# Interface swaps in a nanobody against a bacterial SRPBCC family protein

Target, a bacterial SRPBCC family protein: MGSFNVQEPHMRPVFSFVSAAAVFFSASALAQEYVTIDMEIDIDKPAVEVWKKVGDYCGISEWLGLDCEITMGDGGMGSVRSLLGGRILEIMVARTELSYGYTQPAVEGEFYNLYHGFMEARPVTDSTSKMLYTLTLDVSNLPDQAAKDADIERRRGMFTNALRAMKELAETD

Starting nanobody, numbered sequentially rather than by an antibody scheme: QVQLQESGGGLVQAGGSLRLSCAASGSISSSAEMGWYRQAPGKQREFVAISFGKFRNYAGSVKGRFTISRDNAKNTVYLQMNSLEPEDTAVYYCNVDDYIEQYWGQGTQVTVSA

This is the structural model for those sequences.
Amino acid sequence: MGSFNVQEPHMRPVFSFVSAAAVFFSASALAQEYVTIDMEIDIDKPAVEVWKKVGDYCGISEWLGLDCEITMGDGGMGSVRSLLGGRILEIMVARTELSYGYTQPAVEGEFYNLYHGFMEARPVTDSTSKMLYTLTLDVSNLPDQAAKDADIERRRGMFTNALRAMKELAETD
Amino acid sequence: QVQLQESGGGLVQAGGSLRLSCAASGSISSSAEMGWYRQAPGKQREFVAISFGKFRNYAGSVKGRFTISRDNAKNTVYLQMNSLEPEDTAVYYCNVDDYIEQYWGQGTQVTVSA
């Protein structure tokens, strides 16, 4: 009944590959990198009149060109808009009389970037206003700084065009 | 998968006109942004014009001289370029952005001689 294999599996704790290897292979958590893209445009109309033209939750179909349908709620707080035939869902998570904020939910199998948007018609004078648009997202999934900068500039370009469209809608009777 | 093909480039004297076309193959939302960028040798690519919905936006350097138009039934965007100047010499690229993905054409050369 010979002894078992004398290949001693018990190594010193310092020599244990289990702890060191597990730590290095398990340390794959991504560092978050949140960016904020702030955009604005001056509008020669009172903020309330601007908001009447652009502030409906599916108003995005007019000023960004995306098909839009409210699939949950009445277009206010907690409402969900469906864009691009349901490929993008956005839930309203903040609202005032002249602003709203929204976010995109996590999608199974995709990186969750905490994407948030906010828009506001802000009074400047009795006859003028400023339309603000802010995007906030985590860009840490992108492979390098060039890719991050390109993504930020693509979003800035698209939503700057949206702001120009809002200005045109508000200033044209 | 979307593929973009530009056409209509060429050589023209200053003051002349050209019309560029960009036909898209594949499935494109009718709401996608479609437009034009250009790149002169040794320079960065720059915005020229964009169309989405009823809106048309232009770079300041081309406003009043260039006109973008779109035929959604043909998935085609056009750039009418009038009063061309030597500074308009560049490769012109079609761009489509459907909010999810960006697509670029191969480019068409426009050369404006003095």
């Amino acid at each position: 009944m010979g002894s078992f294999n004398v290949q001693e599996p018990h190594m010193r704790p310092v020599f244990s590959f289990v702890s060191a290897a597990a730590v290095f292979f398990s340390a794959s958590a991504l560092a978050q990198e949140y960016v904020t893209i702030d955009m604005e445009i001056d509008i020669d109309k009172p903020a309330v009149e601007v908001w009447k033209k652009v502030g409906d939750y599916c108003g995005i179909s007019e000023w960004l060109g995306l098909d839009c349908e409210i699939t949950m709620g009445d277009g206010g707080m907690g409402s969900v808009r469906s864009l691009l035939g349901g490929r993008i869902l956005e839930i309203m998570v903040a609202r005032t009389e002249l602003s709203y904020g929204y976010t995109q939910p996590a999608v199974e199998g995709e990186f969750y970037n905490l994407y948030h948007g906010f828009m506001e018609a802000r009074p400047v004078t009795d006859s003028t206003s400023k339309m603000l648009y802010t995007l906030t997202l985590d860009v840490s999934n992108l492979p390098d700084q060039a890719a991050k900068d390109a993504d930020i500039e693509r979003r800035r370009g698209m939503f700057t065009n949206a702001l120009r469209a809002m200005k045109e809608l508000a200033e044209t009777d | 998968q979307v593929q973009l093909q530009e056409s209509g480039g060429g050589l023209v004297q200053a003051g002349g006109s050209l019309r560029l076309s960009c036909a898209a193959s594949g499935s494109i939302s009718s709401s996608a942004e479609m437009g034009w960028y250009r790149q002169a040798p040794g320079k960065q690519r720059e915005f020229v014009a964009i169309s989405f919905g009823k809106f048309r936006n232009y770079a300041g350097s081309v406003k009043g001289r260039f006109t973008i138009s779109r035929d959604n039934a043909k998935n085609t965007v056009y750039l009418q370029m009038n009063s061309l100047e030597p500074e308009d010499t560049a490769v012109y690229y079609c761009n489509v952005d459907d909010y999810i993905e960006q697509y670029w054409g191969q480019g068409t050369q426009v050369t404006v001689s003095a």

All structures and effects on binding described here are computed predictions, and none has been measured.

## The target's helices and their surroundings

The binder swaps E33Y+D97T lower predicted affinity. In CDR1, E33 rests against target M158, and Y33 keeps that contact while reaching N161 and hydrogen bonding to the backbone of W63. In CDR3, T97 still touches M158 but cannot form the salt bridge that D97 makes with target R154. The binder also shifts, and its N57 loses a hydrogen bond to target N161. These losses may outweigh the gains, though neither swap is tested alone.

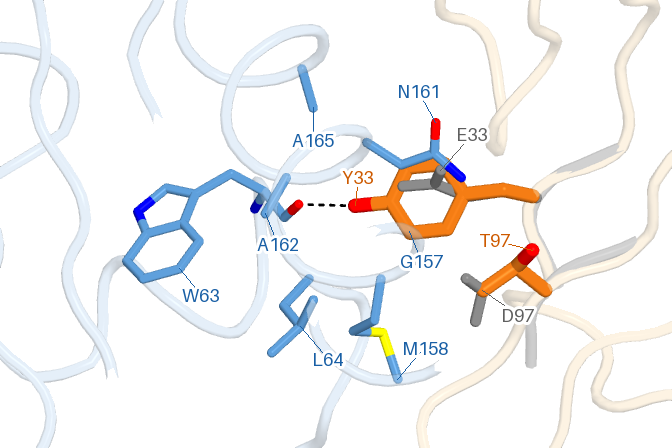
E33Y+D97T near target W63, M158 and N161, with the old binder laid onto the new pose, old side chains in gray, new ones in orange and target residues in blue. In every panel, a dashed line is a polar contact in that particular model; only those that persist from model to model count as bonds in the text.

With E101Y in CDR3, predicted affinity is essentially unchanged. The glutamate only grazes target R154, and the tyrosine only grazes R87 and R154, so this position appears too peripheral to matter much. The starting design remains the current lead.

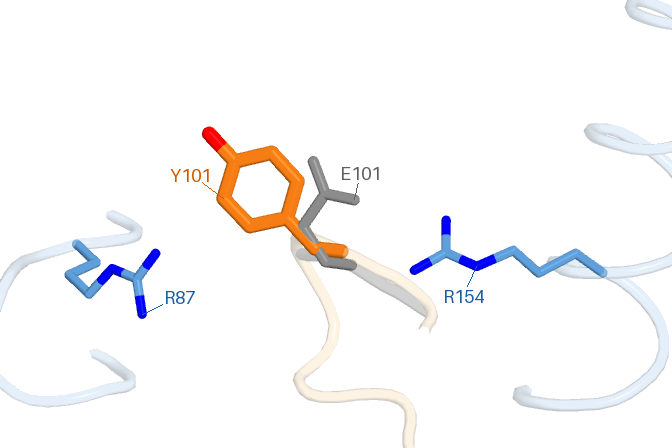
E101Y beside target R87 and R154.

I50F+D97Y is predicted to weaken binding greatly. In the current lead, CDR2 residue I50 has only a glancing contact with target N161, while D97 pairs with R154. The variant has no reliable bound structure, so its contacts cannot be read. Crowding by the rings and loss of the charge pair are both plausible causes.

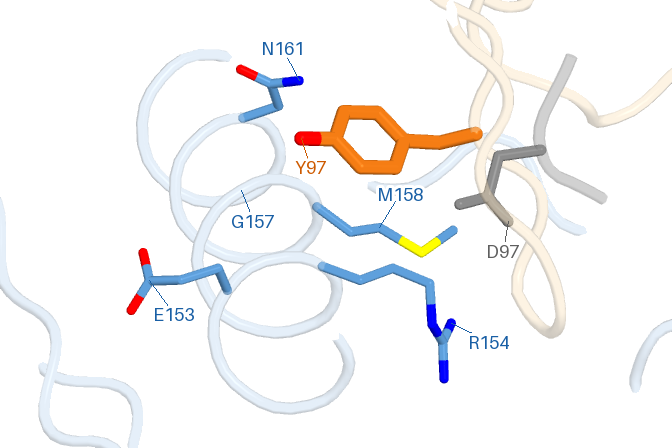
D97Y among target R154, M158 and N161.

The modelled interaction gets weaker with S29L+F55Y. CDR1 position 29 hardly reaches target L84 as either serine or leucine. In CDR2, F55 lies against target A165, E168 and L169. Y55 adds hydrogen bonds to E168 and the backbone of R164 and A165, but leaves L169, and binder F52 and N57 both lose contact with target N161. The new polar bonds apparently do not repay the disturbed packing, although the swaps are not separated.

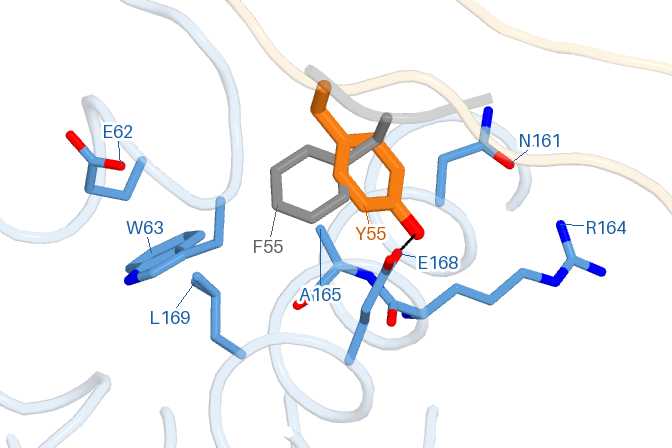
F55Y with target R164, A165, E168 and L169.

Predicted affinity falls sharply for F55I+Y99G, which cannot be placed on the target with confidence. In the current lead, CDR3 residue Y99 sits in a hydrophobic patch formed by target L64, L66, L84, I88, M158 and F159. Glycine leaves no side chain to fill it, and isoleucine removes the flat ring at position 55. Either loss could be responsible.

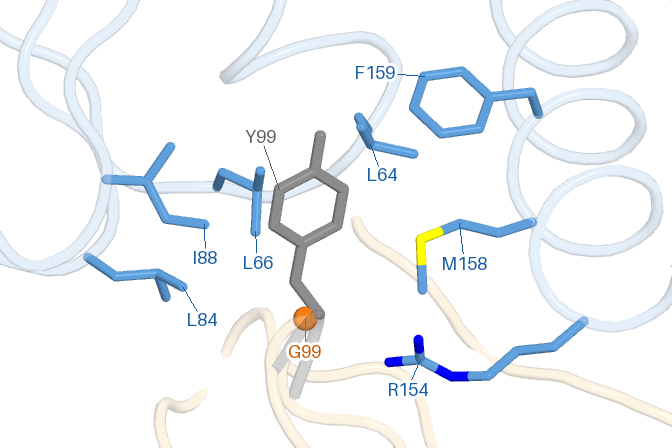
Y99G near target L64, L66, L84, I88, M158 and F159, with the variant laid onto the earlier design's pose.

## CDR3 at the target's strand and loop

I100F is predicted to strengthen binding. I100 contacts target L84 and R87, and the larger phenylalanine keeps both while extending to I88. Elsewhere, binder framework residue F47 meets target R164, I50 meets N161 and D97 packs against R154, while N57 loses its hydrogen bond and Y99 its contact with L64. The ring probably covers the leucine, the isoleucine and the arginine's aliphatic stem more fully. This variant becomes the current lead.

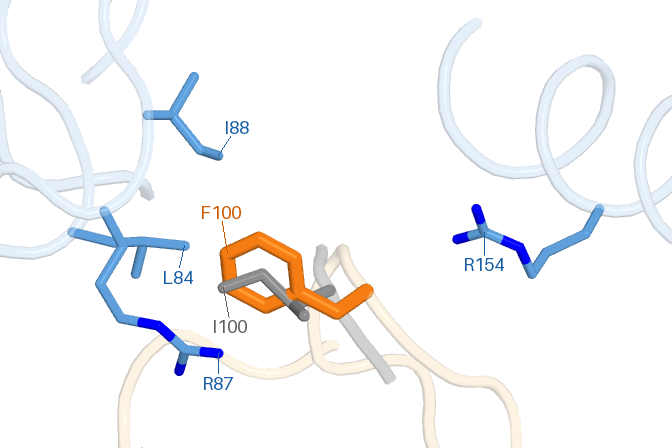
I100F against target L84, R87 and I88.

Adding a hydroxyl to that ring, F100Y, causes a large decrease in predicted affinity. Y100 no longer reaches target I88 and only brushes L84, R87, E110 and R154. The contacts made by binder F47 and I50 disappear, and a new salt bridge from binder D98 to target R87 does not compensate. The hydroxyl seems to keep the ring from settling on this largely nonpolar surface.

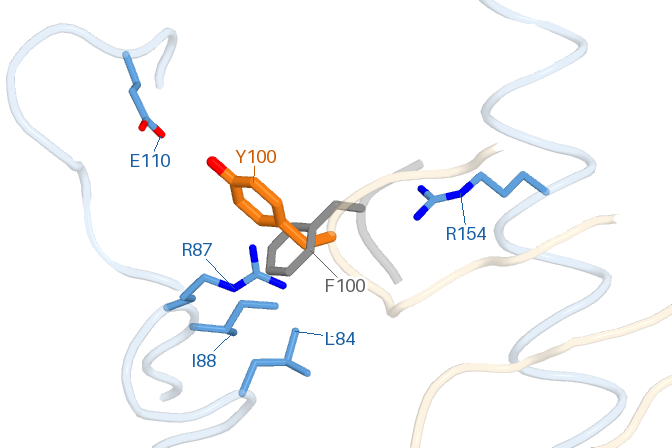
F100Y near target L84, R87, I88, E110 and R154.

## Aromatic side chains in CDR2 and CDR3

F52Y in CDR2 decreases predicted affinity. F52 lies between target L64, N161 and A165. Y52 hydrogen bonds to the backbone of W63 and N161, and its packing moves to W63, L64 and G65, away from A165. Burying a hydroxyl costs its interactions with water, which may explain why the added bonds bring no net benefit.

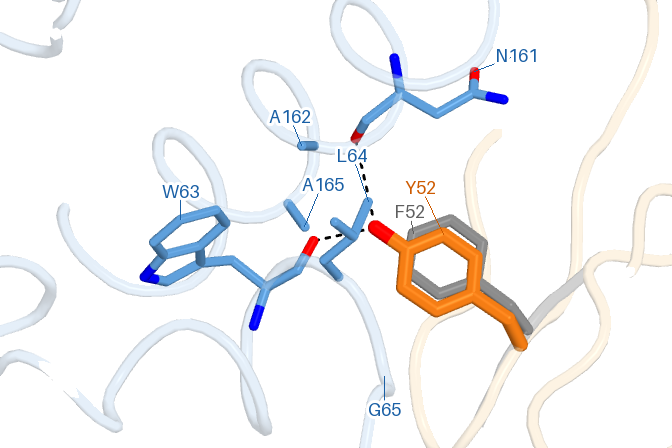
F52Y among target W63, L64, G65, N161 and A165.

For D98Y in CDR3, the modelled interaction is far weaker, and no dependable pose emerges. D98 makes only marginal contact with target L84, so its contacts do not explain the result. It may help shape the loop that presents Y99 and F100.

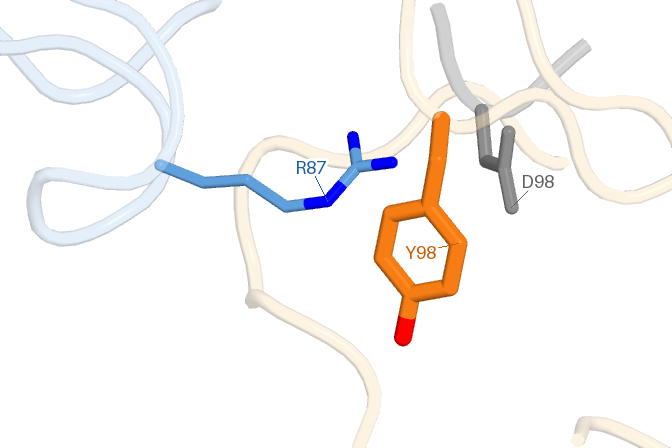
D98Y beside target R87.

A steep fall in predicted affinity follows F55Q, again without a trustworthy complex. F55 covers target A165 and E168 in the current lead. Because this swap is made alone, it suggests that a flexible, polar amide cannot stand in for the ring on this helix.

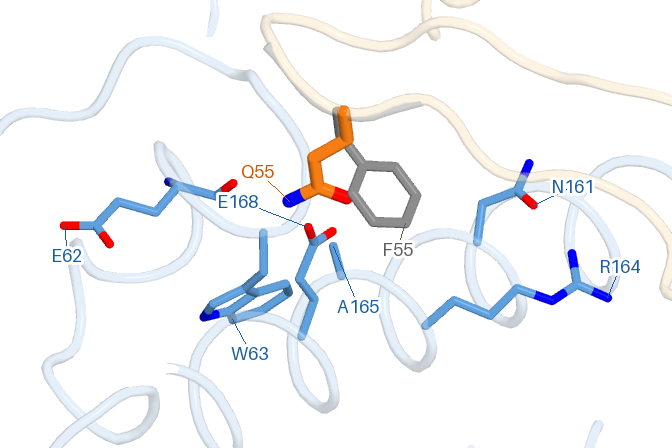
F55Q near target A165 and E168, with the variant laid onto the earlier design's pose.

F55I+F100P is predicted to weaken binding severely, and the binder's position becomes uncertain. The variant removes both the ring on target A165 and E168 and the ring on L84, R87 and I88. Proline may also distort CDR3, but the share of each swap is unknown.

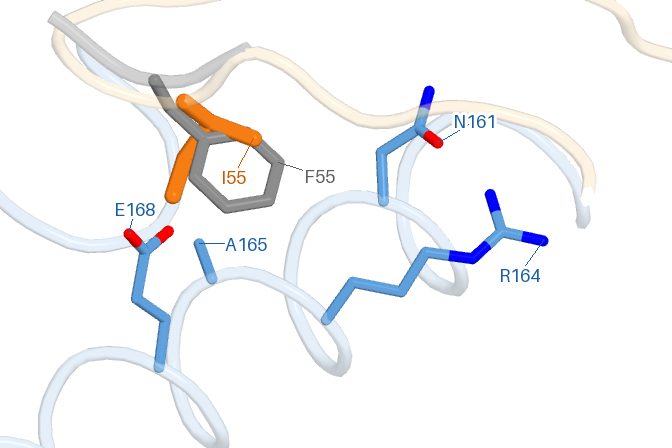
F55I near target R164, A165 and E168, with the variant laid onto the earlier design's pose.

## Around the target's M158 to L169 stretch

Predicted affinity rises with E33R+N57L. E33 touches target M158 and hydrogen bonds to N161, whereas R33 keeps M158 and bonds to the backbone of L64 instead. In CDR2, N57 packs only against target R164, while L57 spreads over R164, A165 and E168. Leucine plausibly suits the alanine and the nonpolar stems of its charged neighbours, although the gain belongs to the pair. Both swaps enter the current lead.

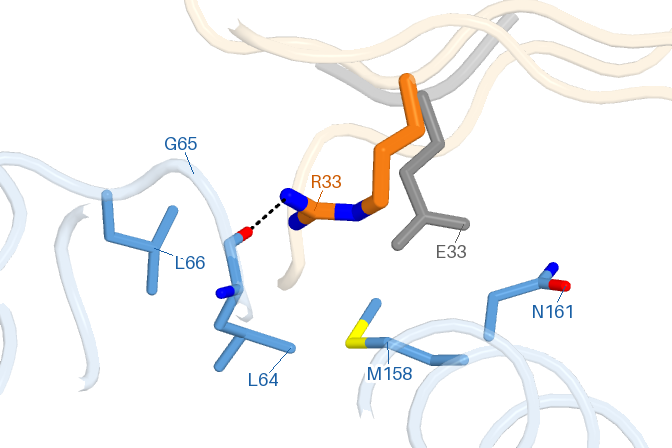
E33R with target L64, M158 and N161.

F55W+D97E leaves the modelled interaction about as strong as before. Like F55, W55 packs against target A165, E168 and L169, and it exchanges packing on E62 for a hydrogen bond to that residue's backbone. E97 touches target R154 and M158 without the salt bridge of D97, while binder K63 gains one with target E168. The swaps may each be neutral or may offset each other, and neither is kept.

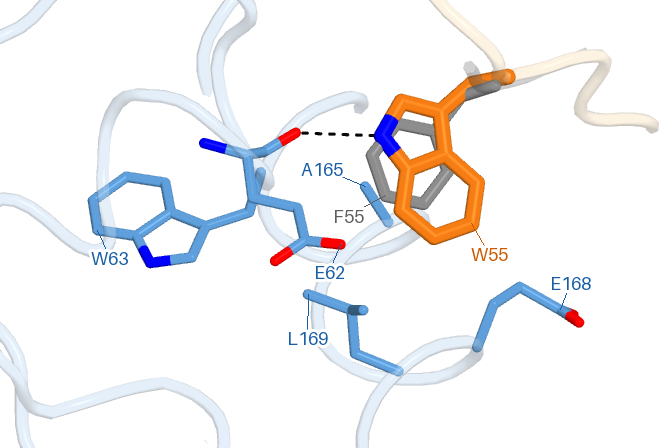
F55W with target E62, A165, E168 and L169.

R33M increases predicted affinity. Methionine gives up arginine's hydrogen bond to the target L64 backbone and packs against both M158 and N161. Binder F55 also gains contact with target W63, while the Y99 backbone loses a hydrogen bond to R154. A flexible, uncharged side chain probably fits beside M158 at less cost than a partly buried charge. M33 is carried forward.

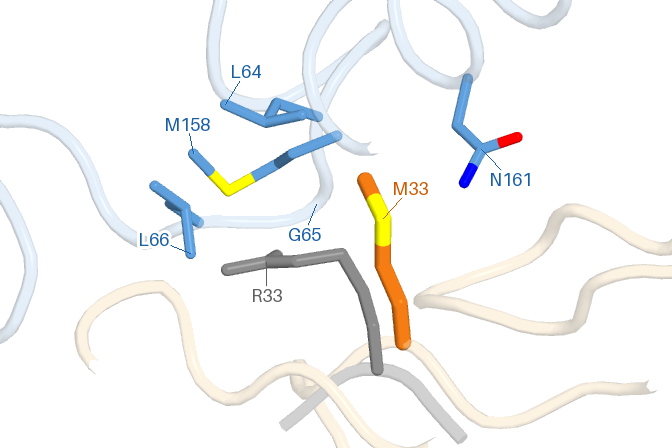
R33M near target L64, M158 and N161.

Y99F makes no appreciable difference to predicted affinity. Y99 hydrogen bonds to the target L64 backbone and packs against L64, L66 and M158. F99 loses the bond, keeps the packing and adds L84, suggesting that the ring matters more than its hydroxyl. The current lead retains Y99.

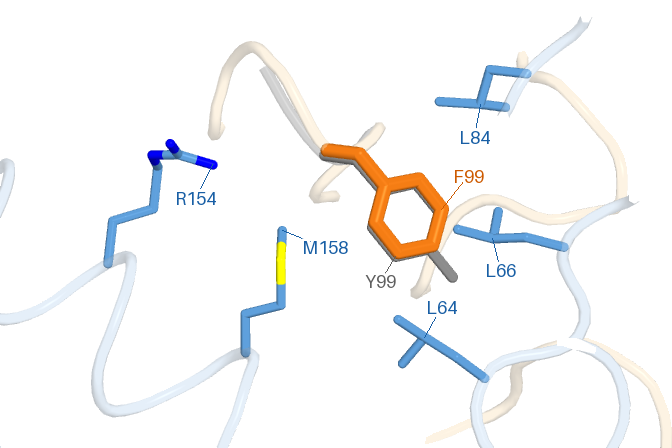
Y99F among target L64, L66, L84 and M158.

## The final design and the target's preferences

The best design carries E33M+N57L+I100F. Its predicted affinity is much higher than that of the starting nanobody, and its interface is modelled with confidence.

Final nanobody: QVQLQESGGGLVQAGGSLRLSCAASGSISSSAMMGWYRQAPGKQREFVAISFGKFRLYAGSVKGRFTISRDNAKNTVYLQMNSLEPEDTAVYYCNVDDYFEQYWGQGTQVTVSA

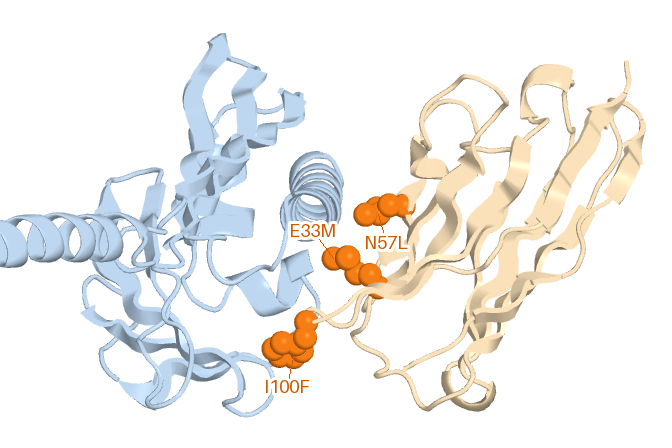
The final complex, with the target in pale blue, the binder in pale orange and side chains that differ from the start as orange spheres.

The predictions favor an interface carried by aromatic and other nonpolar side chains. In CDR3, they favor phenylalanine at position 100 against target L84, R87 and I88, and tyrosine or phenylalanine at 99 against L64, L66 and M158. In CDR2, they favor phenylalanine at 52 between target L64, N161 and A165, and phenylalanine, or possibly tryptophan, at 55 over A165, E168 and L169. Methionine suits binder position 33 beside target M158, and leucine appears to suit 57 along R164, A165 and E168, though it is introduced only as part of a pair.

Salt bridges from binder D97 to target R154 and from binder K54 to target E62 accompany this packing, but neither is shown to be essential. The predictions argue against tyrosine at binder positions 52, 98 and 100, against glutamine at 55, and against combined swaps that strip the rings from 55 and either 99 or 100. Overall, they favor close nonpolar packing over extra hydrogen bonds that displace it.